User: The target is a cytochrome P450: MAEKDILGTASDDPVAAKWQVVRDMDANLIDKALVEAAYANPALRALFPLVSHGSLQFSRCTRFPWSQDLPSIFPYDGERHFRVRRLHEPRGSGREQIGGPVTADEAVELVASHLPAGCGPALDGTPDDLESLS

The starting binder is a nanobody, numbered sequentially rather than by an antibody scheme: QVQLQESGGGLVQAGGSLRLSCAASGSTSSIYAFGWYRQAPGKEREQVAGILFVALIEYADSVKGRFTISRDNDTVYLQMNSLKPEDTAVYYCAAYSPTRSRGVSYKRYWGQGTQVTVSS

Computed backbone of the complex, before any changes:
Amino acid sequence: MAEKDILGTASDDPVAAKWQVVRDMDANLIDKALVEAAYANPALRALFPLVSHGSLQFSRCTRFPWSQDLPSIFPYDGERHFRVRRLHEPRGSGREQIGGPVTADEAVELVASHLPAGCGPALDGTPDDLESLS
Amino acid sequence: QVQLQESGGGLVQAGGSLRLSCAASGSTSSIYAFGWYRQAPGKEREQVAGILFVALIEYADSVKGRFTISRDNDTVYLQMNSLKPEDTAVYYCAAYSPTRSRGVSYKRYWGQGTQVTVSS
């Protein structure tokens, strides 16, 4: 109600604005069911979404270079199955792979259940701003 | 452990173009992002453009549509078109590597900067 009546409120919230951009992306860029499943999850909706090469990634802050410490969701063979990975962990480390192949809903739950304690909402700022809060 | 060398700065007339390059050397295999920053006299250093890996890109509003960041291995570029006197600044390359610490920590490396001067 109030958000639809106050245009400035929507434009003043970079997380909400970015979710709208991602939700409006062409299906060739990102799986639409995946995006909607992630948006429906309150913990993920509070984070800043990034789309790269069909993957859905999440950041604890809104500006470059974004945080790189959260699990990300990657397409698996284009069949609406996904793998969930920690890109910040070395390949072959045993910590990089979280799960998959899984459905969109399962991928979302894997990300949500592997978020660090106290993760979210995303801070309007850079990773340096996150470091200064700690 | 990482050294950055910018090149391509100089004097150009308004409306002109320049291409900046930044070559990274040393322990470069862990670099996951590059940025271009600028600092005009009496002003704070500000982000101009950033590239995460090879595809996730952010531009400052003041340069959107005029500047293009790109990356080829350990070299990052900034193509600057339709230059304005307001773009006059020292331009710095930055590179980002992860730390051993979990969370959002990173090491950020800076180049020495290259002067860009746009005459009216």

Reply: Every structure and outcome here is a computed prediction, with no binding measurements behind it.

User: The first step is G50Y/L56N/Y96W. In the binder's CDR2, Gly50 grazes target Phe64, and Leu56 rests on target Leu50 and Ser52; in CDR3, Tyr96 meets target Phe64 and Pro65. Does this variant lose affinity?

Reply: Yes, much of the predicted affinity is lost, and no reliable binding arrangement emerges. Two enlarged side chains may crowd target Phe64, though no substitution is isolated. The starting design remains the parent.

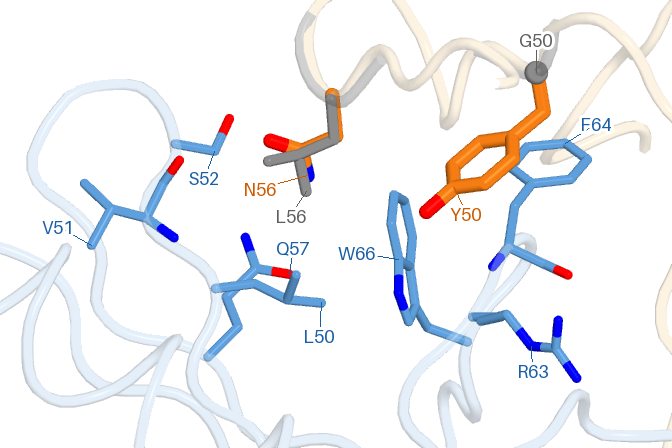
L56N/G50Y overlaid on the parent's pose near target Leu50, Ser52 and Phe64, with old side chains gray, new ones orange and target residues blue. Dashes in these pictures mark polar contacts in a single prediction; a bond that most other predictions lack is treated as absent in the text.

User: CDR2's Leu52 lies against target Trp66 and Gln68, while CDR3's Tyr106 contacts target Pro127 and hydrogen-bonds to Asp128. Might L52E/Y106E be expected to bind more poorly?

Reply: Yes, far poorer binding is expected, with no convincing placement. Both glutamates put charge where nonpolar surface made contact, and Glu106 may repel target Asp128.

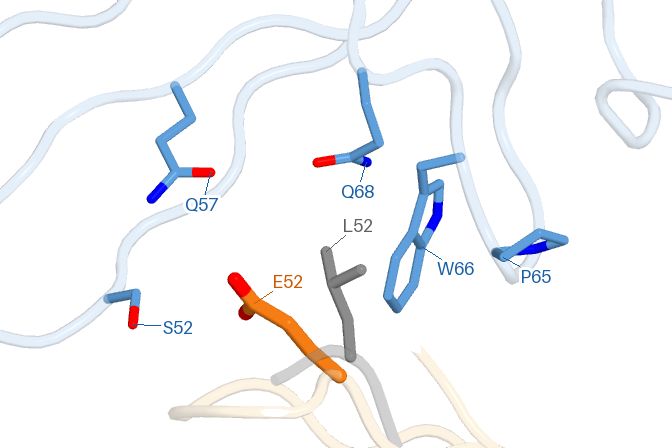
L52E overlaid on the parent's pose near target Trp66 and Gln68.

User: CDR1's Phe34 and CDR3's Gly103 only brush target Phe64 and Asp69, respectively. Tell me if F34Q/G103I compromises binding.

Reply: Yes, modelled binding is compromised. Ile103 reaches target Leu130 and Ser134, but binder Ser105 loses its backbone hydrogen bond to target Glu131. Gln34 stays marginal and might support the nanobody's core less well.

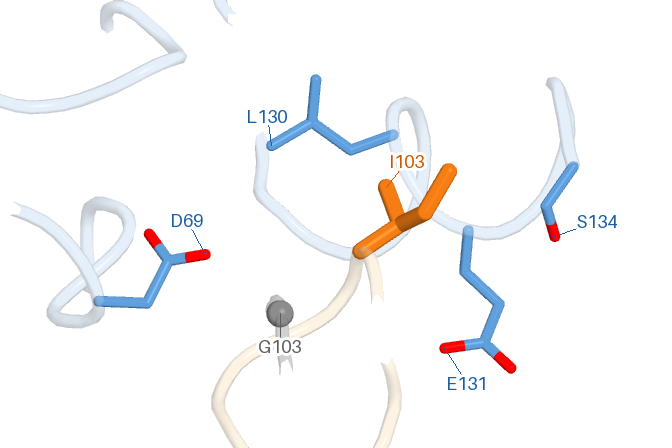
G103I beside target Leu130, Glu131 and Ser134.

User: Next come Leu56, on target Leu50 and Ser52; Gly103, near target Asp69; and CDR3's Val104, on target Ser67, Leu130 and Glu131. True or false: L56W/G103N/V104I would cost some binding.

Reply: True, the predicted loss is large. Trp56 reaches target Lys18, Met25, Val51 and Trp66, but the binder shifts. Asn103 makes little contact, Ile104 keeps only target Glu131, and binder Ser105 loses its hydrogen bonds there. The bulky tryptophan may lever CDR3 out of place.

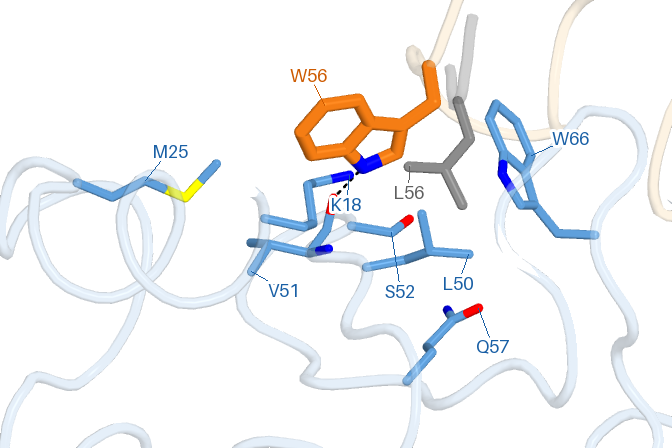
L56W among target Lys18, Met25, Val51 and Trp66.

User: In CDR2, Ile57 skims target Trp66, while Glu58 contacts target Phe64 and Trp66 and hydrogen-bonds to the Phe64 backbone. Is the effect of I57V/E58R on affinity positive, negative, or null?

Reply: Strongly negative in the prediction, which finds no dependable pose. Arginine probably cannot replace that hydrogen bond, and it brings positive charge near target Arg63.

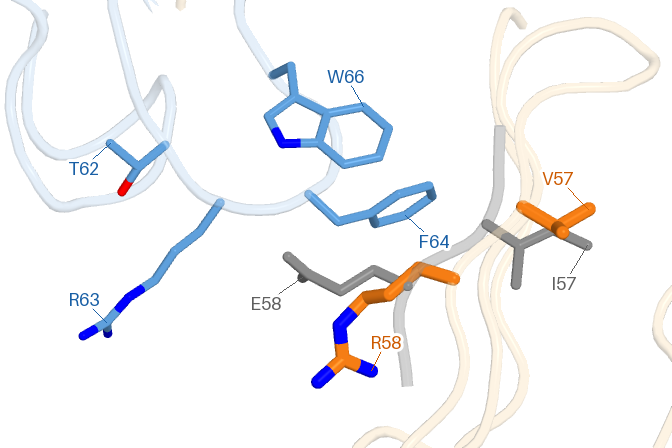
E58R/I57V near target Arg63, Phe64 and Trp66.

User: CDR1's Ala33 sits against target Phe64, and CDR3's Arg108 forms a salt bridge with target Asp128. Does A33Y/R108N lose affinity?

Reply: Yes, predicted affinity falls sharply, and the binder's placement becomes uncertain. Tyrosine may not fit against target Phe64; removing the salt bridge could also contribute.

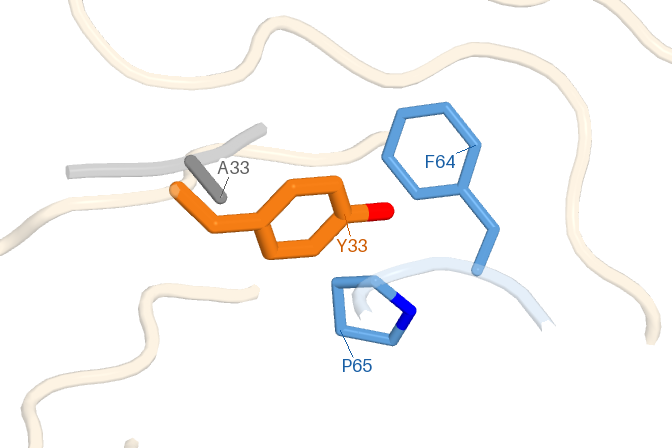
A33Y beside target Phe64 and Pro65.

User: Leu56 contacts target Leu50 and Ser52, while CDR3's Ser101 has no lasting partner. Might L56N/S101G bind more poorly?

Reply: No; it is expected to bind better, and becomes the parent. Asn56 contacts target Leu50 and Trp66 and hydrogen-bonds to the Val51 backbone, while Gly101 stays free. Binder Glu58 gains a salt bridge to target Arg63 as Arg108 loses its own. A compact amide plausibly suits this exposed backbone, which suggests that the first step's loss involved its other substitutions.

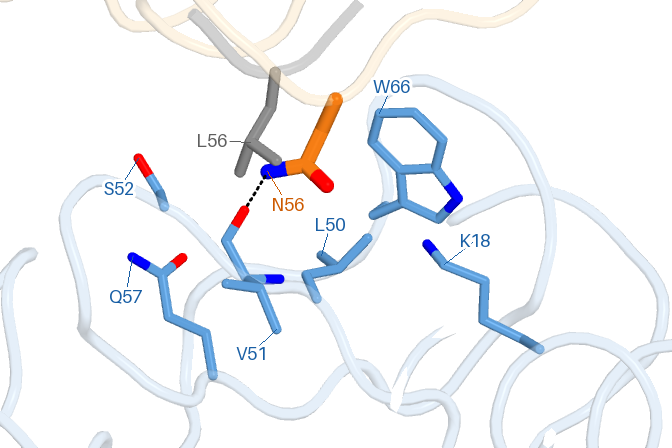
L56N beside target Leu50, Val51 and Trp66.

User: CDR3's Pro98 grazes target His88. Tyr106 now contacts target Pro65, Pro127 and Asp128, keeping its hydrogen bond. Tell me if P98E/Y106S compromises binding.

Reply: Yes, computed binding is severely compromised. Glu98 hardly reaches target Leu87 and His88, and Ser106 holds no stable contact. Serine is probably too short to span the gap that tyrosine fills.

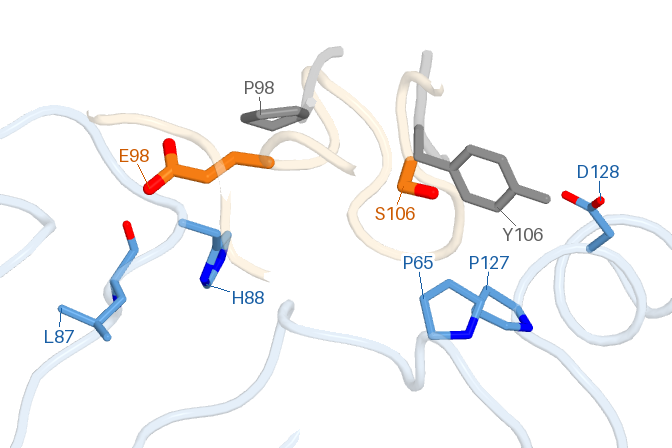
Y106S/P98E near target His88, Pro127 and Asp128.

User: Leu52 rests on target Trp66, and Val104 on target Ser67, Pro127, Leu130 and Glu131. CDR3's Ser105 hydrogen-bonds to that glutamate. True or false: L52F/V104I/S105G would cost some binding.

Reply: True, predicted binding weakens. Phe52 adds target Leu50 and Gln57, and Ile104 adds target Arg60 and Asp69, but Gly105 loses the hydrogen bond and binder Ala33 leaves target Phe64. The larger side chains may disturb the fit nearby.

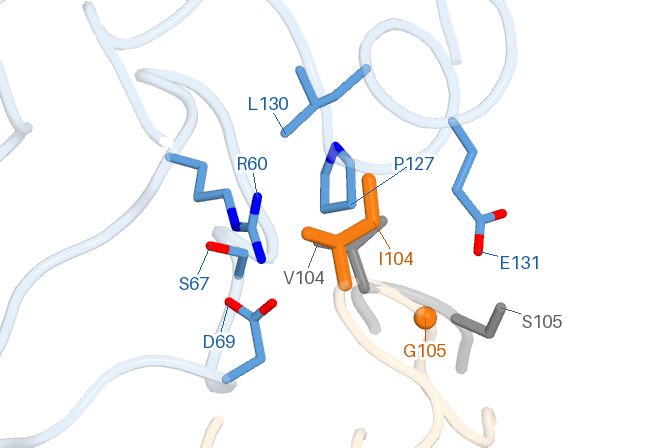
V104I/S105G near target Arg60, Asp69 and Glu131.

User: Asn56 touches target Leu50 and Trp66 and bonds to the Val51 backbone; Tyr96 lies on target Phe64 and Pro65. Is the effect of N56F/Y96F positive, negative, or null?

Reply: Negative for predicted affinity. Phe96 keeps both partners, while Phe56 touches more of the target but loses the backbone hydrogen bond. Added nonpolar contact seemingly fails to compensate, though Tyr96's lost hydroxyl may matter too.

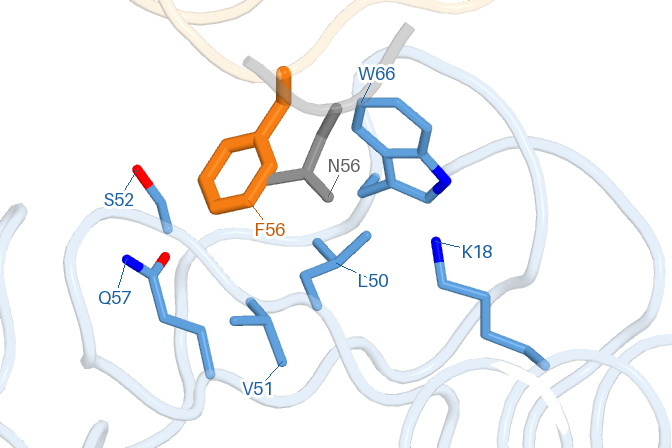
N56F against target Leu50, Val51, Ser52 and Trp66.

User: In CDR2, Phe53 and Ala55 only skim target Gln68 and Ser52, respectively. Does F53G/A55I lose affinity?

Reply: No, it gains predicted affinity and becomes the parent. Ile55 settles on target Met25 and Val51, while Gly53 brushes target Ser52. New hydrogen bonds join binder Tyr32 to the target's Trp66 backbone, and Asn56 to target Lys18. Isoleucine likely suits this hydrophobic patch, and glycine may let the loop approach it.

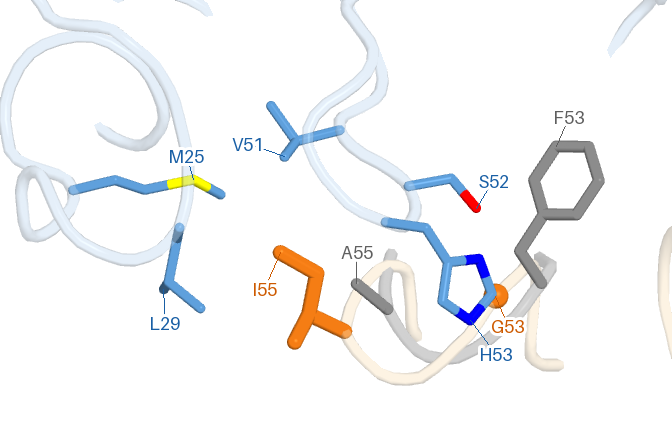
A55I/F53G near target Met25, Val51 and Ser52, with the old binder overlaid on the new pose.

User: Leu52 meets target Trp66; Tyr96, target Phe64 and Pro65; and Val104, target Ser67, Pro127, Leu130 and Glu131. Might L52Y/Y96I/V104F bind more poorly?

Reply: Yes, poorer binding is expected. Tyr52 gains contacts, including a hydrogen bond to target Gln57, and Ile96 keeps both partners. However, Phe104 touches only target Ser67 and Asp69, and Asn56 releases target Lys18. Losing position 104's hold on the target helix may outweigh the gains.

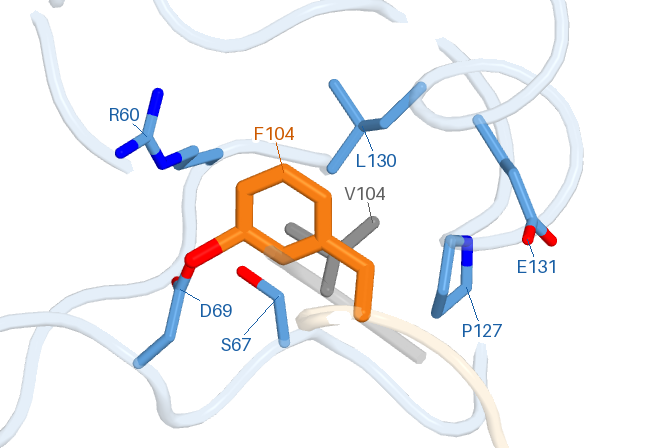
V104F near target Ser67, Asp69 and Leu130.

User: CDR1's Tyr32 contacts target Pro65 and Gln68 and bonds to the Trp66 backbone. Pro98 rests on target His88, and Val104 spans target Ser67 and that helix. Tell me if Y32A/P98K/V104Y compromises binding.

Reply: Yes, modelled binding suffers. Ala32 scarcely reaches target Gln68, Lys98 trades target His88 for Gln68, and Tyr104 adds target Arg60 and Asp69 but drops Pro127. Removing Tyr32's ring and hydrogen bond is one plausible cause.

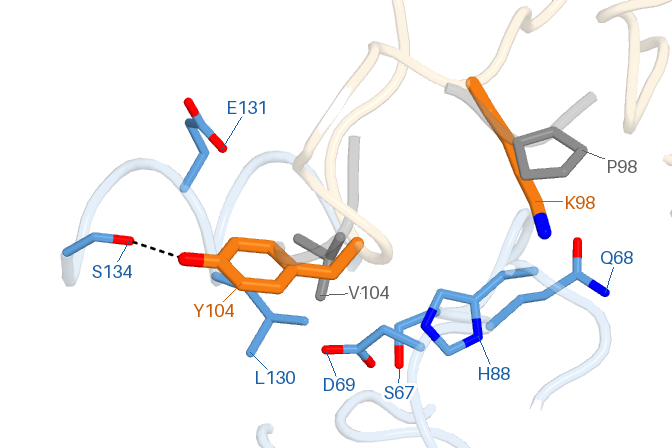
V104Y/P98K near target Gln68, Asp69, His88 and Leu130.

User: Phe34 grazes target Phe64, and CDR3's Arg100 has no consistent partner. Glu58 contacts target Trp66, pairs with Arg63 and bonds to the Phe64 backbone. True or false: F34M/E58D/R100P would cost some binding.

Reply: False; predicted binding improves, making this the parent. Asp58 preserves glutamate's interactions, and Met34 remains peripheral. Pro100 meets target Pro90, binder Gly101's backbone hydrogen-bonds to target His88 and Glu89, and framework Tyr37 reaches target Phe64. Proline may steady CDR3 against this target loop, although its contribution is not isolated.

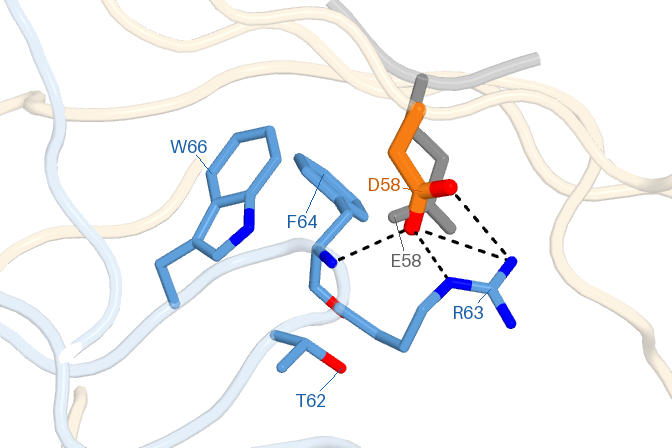
E58D beside target Arg63, Phe64 and Trp66.

User: CDR2's Ile51 brushes target Phe64 and Trp66, and Gly53 target Ser52. Tyr106 contacts target Pro127 and hydrogen-bonds to Asp128. Is the effect of I51E/G53Y/Y106H positive, negative, or null?

Reply: Strongly negative, as computed. Glu51 stays marginal, Tyr53 meets target His53, and His106 keeps only target Pro127. Binder Tyr32 and Gly101 also lose hydrogen bonding. Letting go of target Asp128 probably hurts, as might charge at the normally buried position 51.

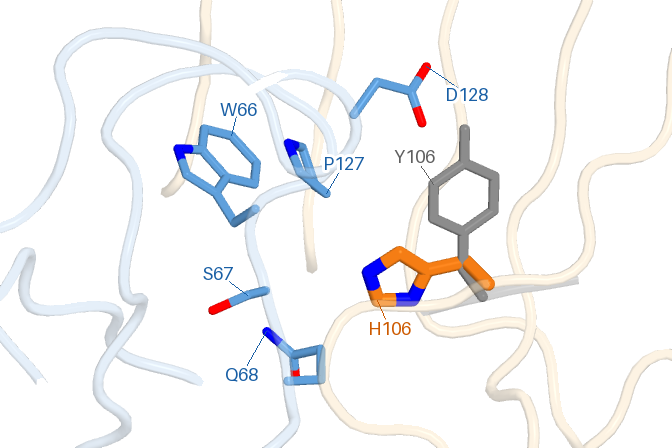
Y106H near target Pro127 and Asp128.

User: Asn56 hydrogen-bonds to target Lys18 and the Val51 backbone, and Tyr106 to target Asp128. Does N56Y/Y106F lose affinity?

Reply: Yes, predicted affinity drops greatly. Tyr56 keeps the backbone bond but loses target Lys18, and binder Ile55 leaves its hydrophobic patch. Phe106 retains target Pro127 but not Asp128. Crowding in CDR2 and the missing hydroxyl at 106 are both likely contributors.

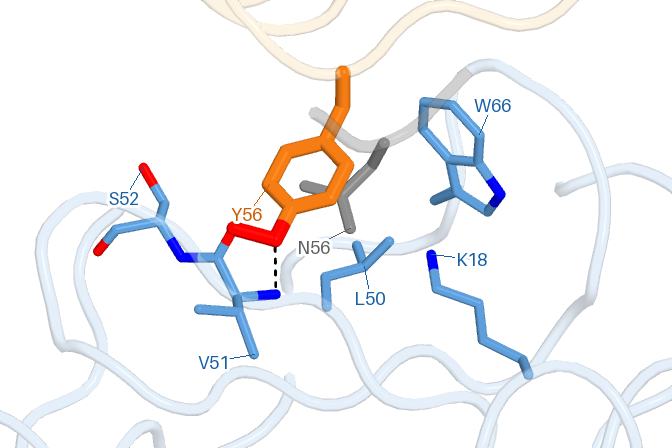
N56Y near target Lys18, Val51 and Trp66.

User: Which design is best overall, and what does this target want from a binder?

Reply: The best carries F34M/F53G/A55I/L56N/E58D/R100P/S101G. Its interface is confidently modelled, and it is predicted to bind far better than the start: QVQLQESGGGLVQAGGSLRLSCAASGSTSSIYAMGWYRQAPGKEREQVAGILGVINIDYADSVKGRFTISRDNDTVYLQMNSLKPEDTAVYYCAAYSPTPGRGVSYKRYWGQGTQVTVSS

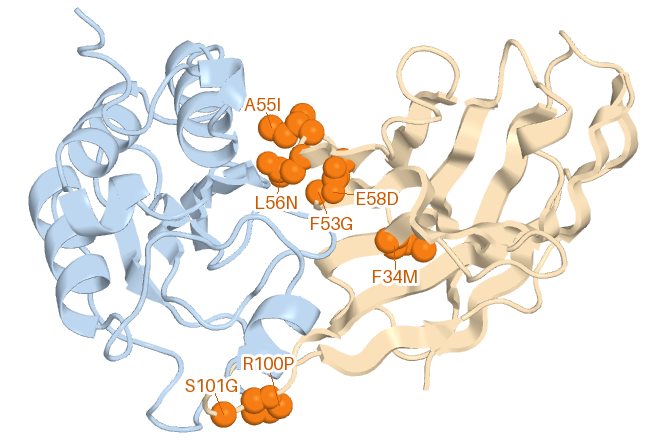
The final complex, with the target pale blue, the binder pale orange and substituted side chains as orange spheres.

The predictions favor surrounding the target's Phe64, Pro65 and Trp66 with binder tyrosines at 32, 37 and 96, along with Gln47, Leu52 and a small Ala33. An acidic residue at binder position 58 complements target Arg63.

In CDR2, they favor hydrophobic Ile55 against target Met25 and Val51, accompanied by Gly53 and compact, polar Asn56. In CDR3, they favor Pro100 and Gly101 along target His88 to Pro90, a modest Val104 against target Ser67 and Leu130, and Tyr106 bonding to target Asp128.

They disfavor aromatics at binder position 56, arginine at 58, extra bulk at 33, 50, 52 or 104, and every replacement tried for Tyr106. Because the substitutions come in groups, these preferences are inferences. Larger side chains repeatedly add contacts in variants whose predicted binding falls, so the predictions favor residues that fit while preserving their neighbours' interactions.